Researcher: A tryptophan sits on one of the helices at this site, in a DUF1311 domain-containing protein from Boseongicola sp. The target sequence is: MRFLLILALGFLSPFPVKADALLLEDFAVFQGVSDVSKNATGRAEIVACLQGTKTPRSCIGLLVRSCEDDAVACEAREASIWEHYGYDIYLALRRSLGGPDWIDEAHRRIGAEMVARCETASNEAVTSCQLREAAGRALDLRFALVAP

The starting binder, a 94-residue minibinder, is: MSSREKERRRLEAIREARKLIKRARRLIKFADPIQRRFLEKFAAKLEAFVKELEEQADTITPEELREIEAKIDAIAEFIDILEKHIEKERRRRR

The two are predicted to dock like this:
């Protein structure tokens, strides 16, 4: 169950996934709906925050702080944006290493550990945990691939 | 955090990062051509990161230091994963 949930998080995109080998580069194809536009704008704001700071973890919760919806909805939306951003970085890292199977296994294992931590976090809402974990993962991947 | 504690942790982070650079370069010897190209770039980035950290002794904030420590932990985990795979490949060639 936990491992299936982690695999689902790694492959359950809110967007259609094409069947060919390059479909992951098309992952963020947005279709002009308002929710899609908000996600694209939110991602751009997060990237701008990351480019302007020496403390990238301070960018976690950026969108939540300006969100007018309830806390659960705000956290879930930002967590999803961080998850997709981190997945794009993971795909780039995977390509730079030649697409080996072992990196997919490592990715799944790390995801399983994330889900387990959020399911047992008794002093934190699940969506708050998911936000922190998805953002932390994206930032770890970003450092490994892009730059300090 | 006291200024003395901050300096101690900064020096420890530098020490840990230098260990990771040595590990990455040792792995190059056993890596395939794709892994080797990646490791060479990765080690160079770590070298630049360490040089920057050495130069910022008085200006680093406690928050920046915590970010640096988190980055080093993430790098160590990634190197552990890659090292285990490379060792597994070496065993299969026997």
């Amino acid at each position: 169950m936990r491992f299936l949930l982690i695999l689902a998080l790694g492959f359950l995109s809110p967007f259609p996934v094409k069947a060919d080998a390059l479909l992951l580069e098309d992952f963020a194809v947005f279709q002009g709906v308002s929710d899609v536009s908000k996600n694209a704008t939110g991602r751009a704001e997060i990237v701008a925050c990351l480019q302007g700071t020496k403390t990238p973890r301070s960018c976690i919760g950026l969108l939540v702080r300006s969100c007018e919806d309830d806390a659960v909805a705000c956290e879930a939306r930002e967590a999803s944006i961080w998850e997709h951003y981190g997945y794009d970085i993971y795909l780039a890292l995977r390509r730079s290493l030649g697409g080996p199977d072992w990196i997919d296994e490592a990715h799944r294992r790390i995801g399983a550990e994330m889900v387990a931590r959020c399911e047992t976090a008794s002093n934190e809402a699940v969506t708050s945990c998911q936000l922190r974990e998805a953002a932390g993962r994206a930032l770890d991947l970003r450092f490994a691939l892009v730059a300090p | 955090m006291s200024s003395r504690e901050k300096e101690r942790r900064r020096l420890e982070a530098i020490r840990e990062a230098r260990k990771l650079i040595k590990r990455a370069r040792r792995l190059i010897k056993f890596a395939d051509p794709i892994q080797r190209r990646f490791l060479e770039k990765f080690a160079a980035k770590l070298e630049a990161f360490v040089k920057e950290l050495e130069e910022q002794a008085d200006t680093i904030t406690p928050e920046e230091l915590r970010e640096i420590e988190a980055k080093i932990d993430a790098i160590a985990e990634f190197i552990d994963i890659l090292e285990k795979h490379i060792e597994k490949e070496r065993r299969r060639r026997r």

Modeller: All structures and outcomes here are computed, and none has been checked by experiment. The binder starts with its second and third helices against the target, reaching that tryptophan, Trp102, along with Leu97, the stretch from Asp140 to Leu145, and Lys54 to Arg57.

Researcher: How does the binder change Glu54→Lys affect recognition of the target?

Modeller: Predicted recognition improves greatly. Neither side chain makes steady target contact from this spot on the second helix, but the pose shifts. The binder's Phe38 gains the target's Trp102 and loses Leu93, Ala70 gains Arg57, Phe78 gains Ala106, and Lys45 loses a backbone hydrogen bond to Ala144. The benefit seems indirect, perhaps electrostatic. Lys54 is carried forward.

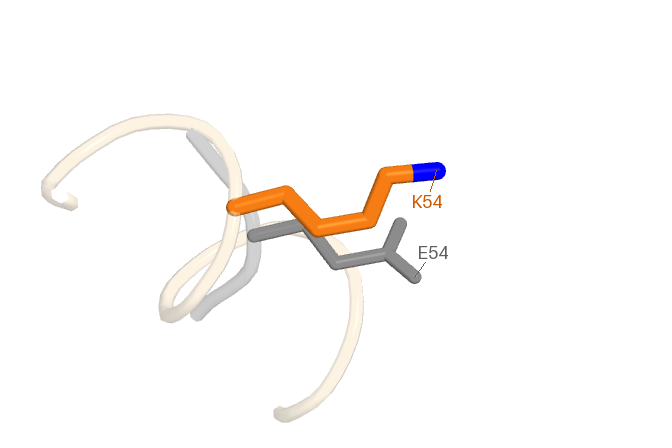
Glu54→Lys, with the old side chain gray and the new one orange; target residues, blue in these close-ups, are too distant to appear here. Each close-up shows one of several predicted models, with close polar atoms joined by dashes; only those that persist from model to model count as bonds in the text.

Researcher: Is Ile34→Lys better, worse or a tie against the best design so far?

Modeller: Far worse, by prediction. Ile34, on the second helix, rests against the target's Leu97, and the lysine variant has no reliable placement. A charge probably suits that greasy neighbor poorly, so Ile34 stays.

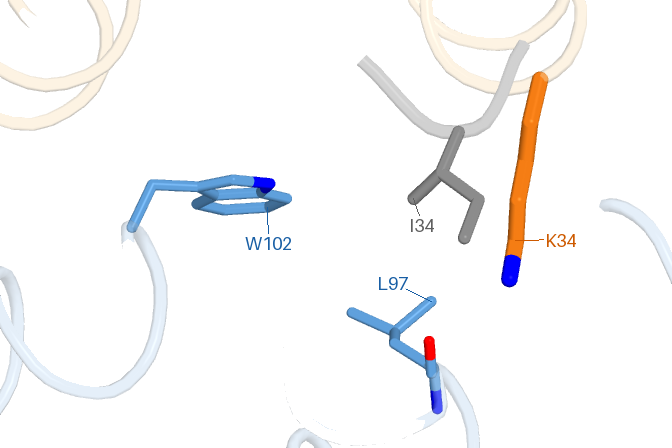
Ile34→Lys beside the target's Leu97 and Trp102.

Researcher: Would Glu77→Ile tighten or loosen the grip?

Modeller: Loosen it greatly, in the model. Glu77, on the third helix, lies near the target's like-charged Glu113. Isoleucine removes that pairing and touches Arg109 and Ile110, while the binder's Asp80 gains a salt bridge to Arg109. But its Glu63 loses Thr55, and Phe78 loses Leu141 while gaining Trp102. Those losses may outweigh the local gains. Glu77 remains.

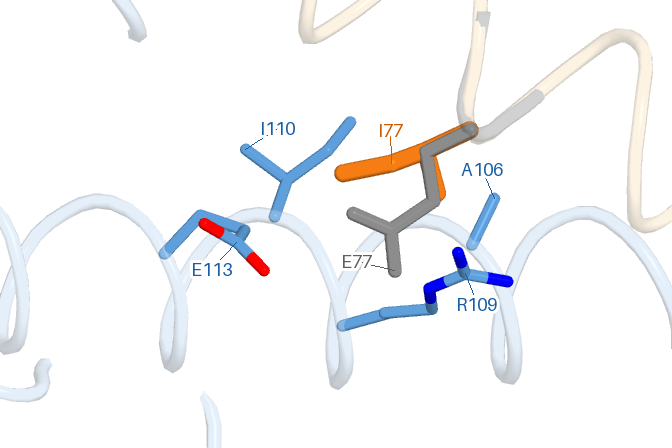
Glu77→Ile with the target's Ala106, Arg109, Ile110 and Glu113.

Researcher: What does Ala70→Ile do to recognition?

Modeller: It is predicted to suffer badly. Both residues meet the target's Arg57 from the third helix, but with isoleucine the binder's Glu63 loses its hydrogen bond to Thr55, and Glu67 loses Pro56. The extra bulk may push this end of the helix away, so alanine is kept.

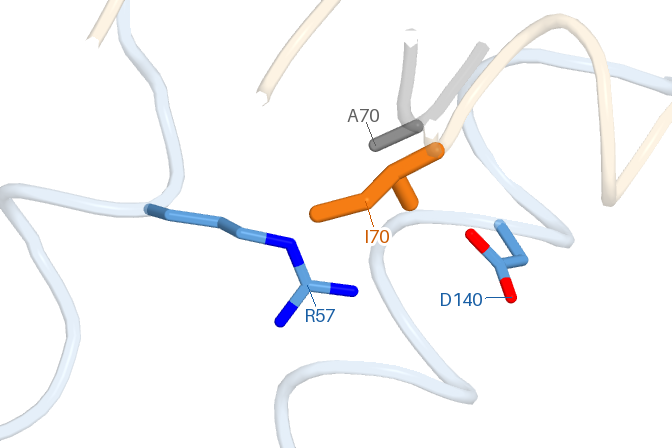
Ala70→Ile near the target's Arg57 and Asp140.

Researcher: How would you label Ala74→Asp?

Modeller: Much worse, as computed. Ala74, a helical turn further along, lies against the target's Asp140. With aspartate the binder finds no convincing pose, plausibly because negative charges would be pressed together. The change is dropped.

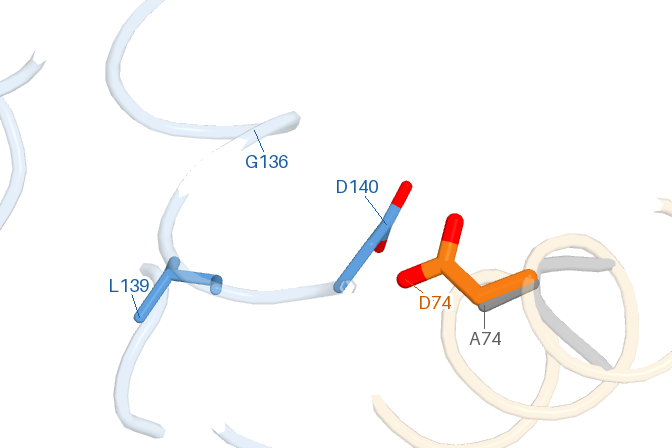
Ala74→Asp with the target's Gly136, Leu139 and Asp140.

Researcher: Does Lys84→Phe make the hold tighter or looser?

Modeller: The prediction is much looser. Lys84, on the third helix, forms a salt bridge with the target's Glu105, whereas phenylalanine only grazes Arg109. The binder's Glu63 also loses Thr55, and Phe78 loses Ala106. The ring seems to offer little in exchange for the charge pair, and Lys84 stays.

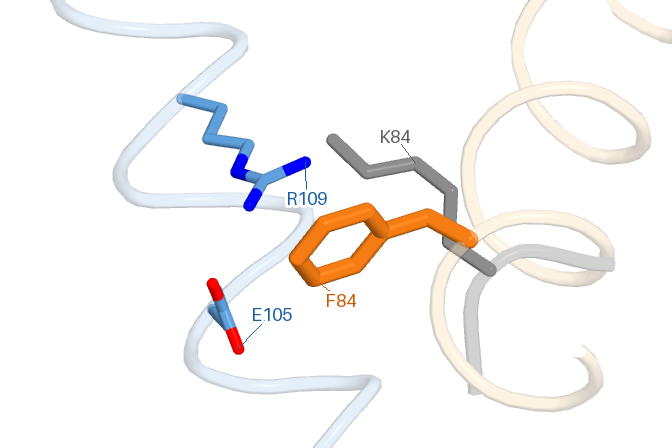
Lys84→Phe beside the target's Glu105 and Arg109.

Researcher: Can you explain the effect of Phe38→Leu on recognition?

Modeller: Modelled recognition falls sharply. From the second helix, Phe38 spans the target's Leu97 and Trp102, and the leucine variant cannot be placed with confidence. Leucine is hydrophobic too, so the ring's reach and flat face probably matter. Phe38 is retained.

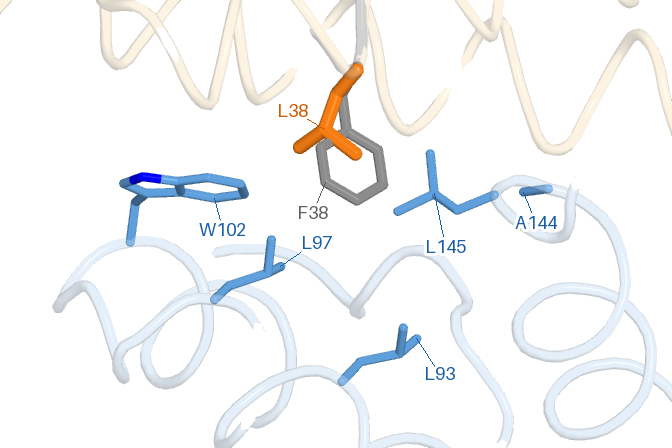
Phe38→Leu among the target's Leu93, Leu97, Trp102, Ala144 and Leu145.

Researcher: Better, worse or tie for Ile81→Leu?

Modeller: Far worse in the prediction. Ile81, on the third helix, nestles among the target's Trp102, Glu105, Ala106 and Arg109. Leucine is the same size but branches further out, and no dependable pose emerges. That suggests shape matters here, and isoleucine stays.

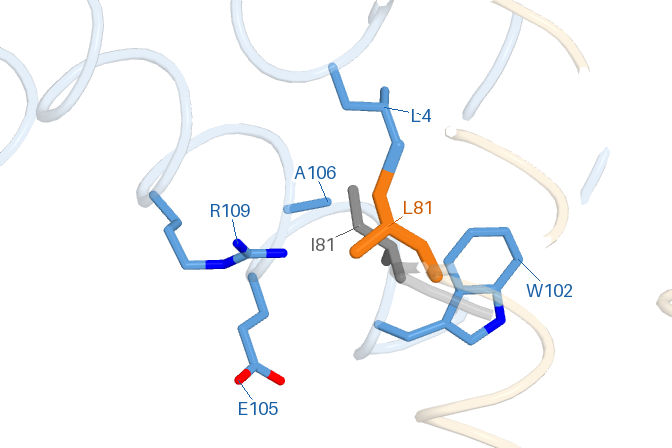
Ile81→Leu with the target's Trp102, Glu105, Ala106 and Arg109.

Researcher: Would Ile81→Val tighten or loosen the grip?

Modeller: It is expected to loosen it greatly, again leaving the pose uncertain. Valine keeps isoleucine's branching but is a carbon shorter. Taken with leucine, this suggests the spot beside the target's Trp102 needs both the length and the shape of Ile81, which is kept.

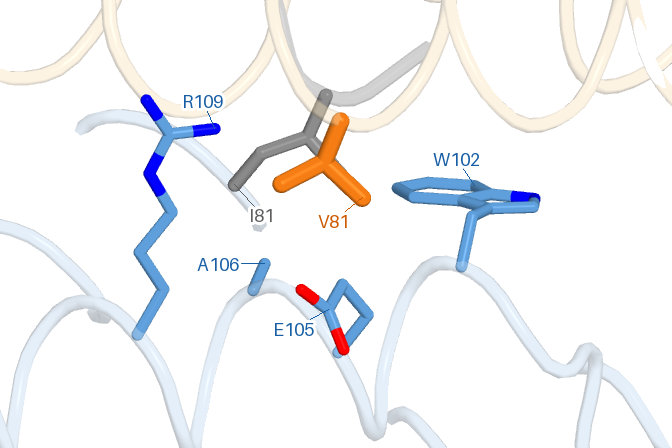
Ile81→Val with the target's Trp102, Glu105, Ala106 and Arg109.

Researcher: How does recognition respond to His85→Arg?

Modeller: It deteriorates severely in the model. His85, on the third helix, leans against the target's Asp101 and Trp102 and hydrogen-bonds to Glu105. Arginine might seem suited to those acids, yet it yields no trustworthy placement. A compact ring may fit where a long chain cannot. His85 remains.

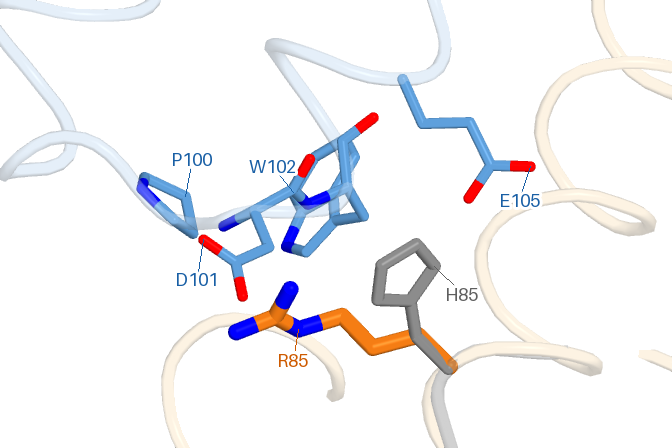
His85→Arg near the target's Pro100, Asp101, Trp102 and Glu105.

Researcher: Which label does Phe49→Lys get?

Modeller: Better, by prediction. Both side chains touch the target's Phe143 from the second helix, and the binder's Lys45 now gains a hydrogen bond to the Phe143 backbone. Lysine's carbon chain can still lie against a ring, and its flexibility may let that neighbor settle. Lys49 joins the best design so far.

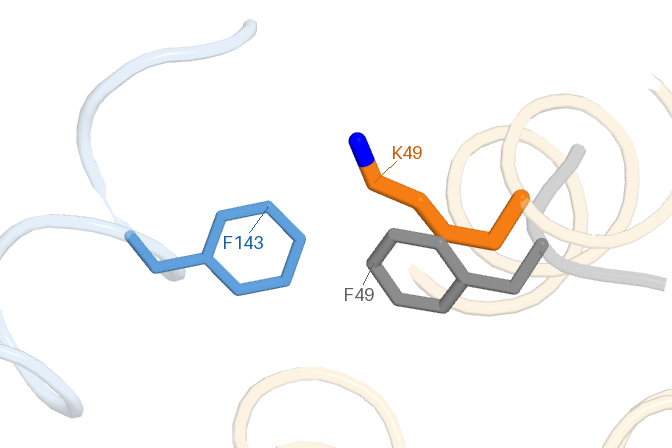
Phe49→Lys beside the target's Phe143.

Researcher: Tighter or looser with Lys71→Gln?

Modeller: Tighter, as modelled. Glutamine keeps lysine's contact with the target's Phe143 from the third helix. The binder's Glu64 gains Thr55, while Glu77 loses Arg109. Removing a positive charge near the target's Lys54 may help, though the contacts do not establish that. Gln71 is carried forward.

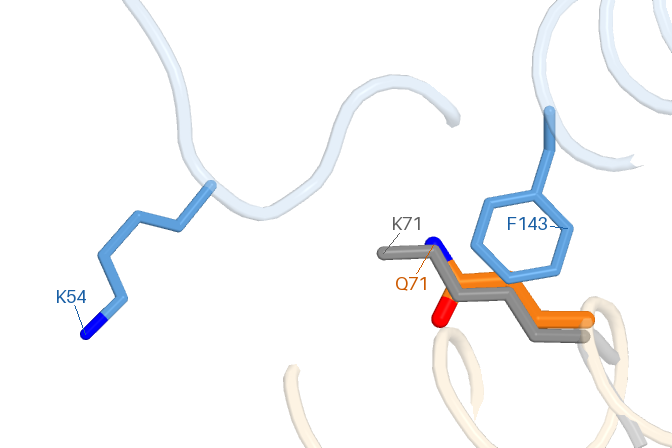
Lys71→Gln with the target's Lys54 and Phe143.

Researcher: What happens to recognition with Phe42→Ile?

Modeller: Predicted recognition drops steeply. Phe42, on the second helix, covers the target's Ala144 and Leu145, while isoleucine makes no lasting contact. The binder's Phe38 loses Leu145, and Lys45 trades backbone bonds to Ala147 and Pro148 for one to Val146. Ile34 picks up Leu97, apparently too little to compensate. The ring seems to seat this helix, and it stays.

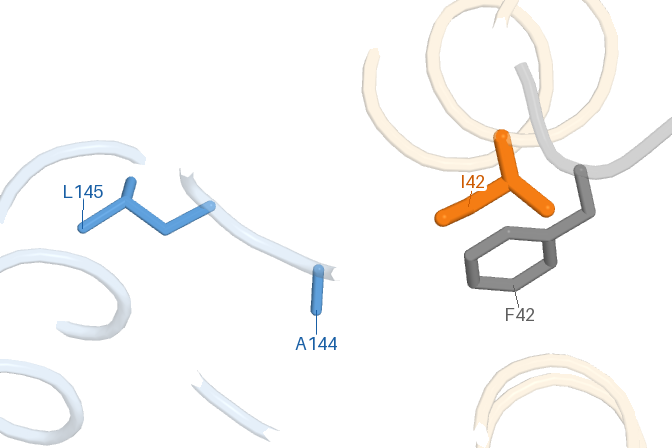
Phe42→Ile beside the target's Ala144 and Leu145.

Researcher: Is Glu67→Gln better, worse or level?

Modeller: Computed to be far worse. Both residues touch the target's Thr55, Pro56 and Arg57 from the third helix and hydrogen-bond to the Arg57 backbone. Elsewhere, the binder's Phe78 loses Asp140. The contacts explain little, though the negative charge may matter near the target's Lys54 and Arg57. Glu67 is kept.

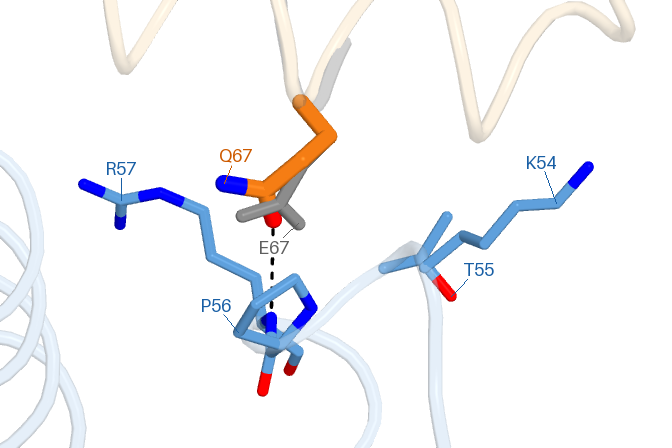
Glu67→Gln with the target's Lys54, Thr55, Pro56 and Arg57.

Researcher: Would Lys45→Arg firm up or weaken the hold?

Modeller: Weaken it greatly, according to the prediction. From the second helix, Lys45 hydrogen-bonds to the backbone of the target's Phe143, Ala147 and Pro148, and touches Phe143 and Ala144. Arginine keeps only the Phe143 interactions. Lysine's small charged tip probably fits this chain end better than arginine's broad one, so it remains.

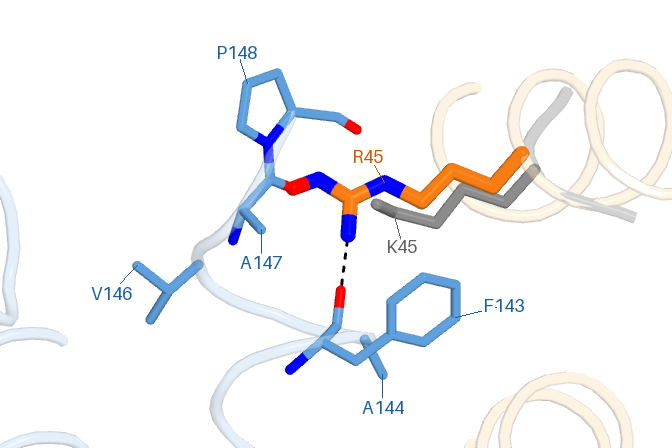
Lys45→Arg with the target's Phe143, Ala144, Val146, Ala147 and Pro148.

Researcher: How does Lys41→Leu affect recognition?

Modeller: It is predicted to suffer. Lys41, a turn earlier on that helix, hydrogen-bonds to the backbone of the target's Leu145 and Ala147. Leucine's side chain cannot do that and merely brushes Ala144. The binder's Lys45 also loses its bond to Pro148, and Lys84 its salt bridge to Glu105. A donor seems needed here, so Lys41 stays.

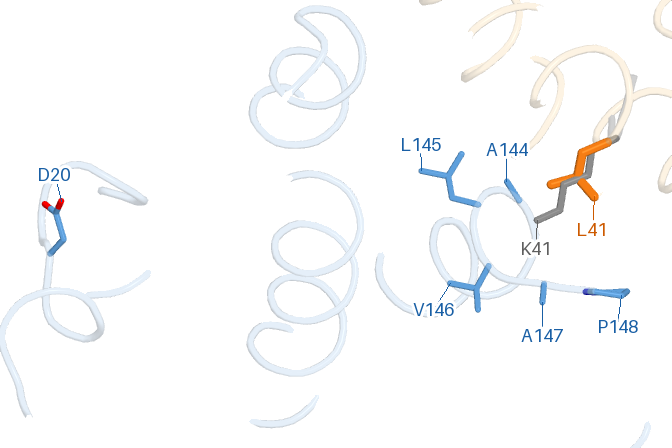
Lys41→Leu near the target's Asp20 and residues Ala144 to Pro148.

Researcher: Which design comes out best overall?

Modeller: The one combining Glu54→Lys, Phe49→Lys and Lys71→Gln. It is predicted to be far better than the start, with a confidently modelled interface. Its sequence is: MSSREKERRRLEAIREARKLIKRARRLIKFADPIQRRFLEKFAAKLEAKVKELKEQADTITPEELREIEAQIDAIAEFIDILEKHIEKERRRRR

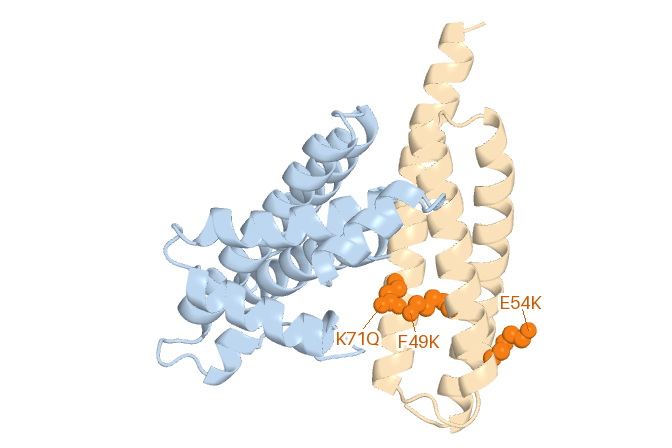
The final complex, with the target pale blue, the binder pale orange and the side chains that differ from the start as orange spheres.

Researcher: What does this target want from a binder?

Modeller: The predictions favor a closely fitted hydrophobic center. That means aromatic rings at binder positions 38 and 42 over the target's Leu97, Trp102, Ala144 and Leu145, with Ile81 and His85 against Trp102. Phe78 lies in this center too, though no step varies it.

Around it, they favor Lys41 and Lys45 bonding to the backbone at the target's C-terminal end, Lys84 paired with Glu105, and Glu67 by Arg57. Binder positions 70 and 74 do best with alanine among the residues tried, Lys49 and Gln71 suit the target's Phe143, and the binder's Lys54 appears to help without direct contact.

The predictions disfavor lysine at binder position 34, bulk at 70, an acid at 74, and hydrophobic replacements at 41, 77 or 84. Even conservative swaps at 45, 67 and 81 are predicted to cost heavily.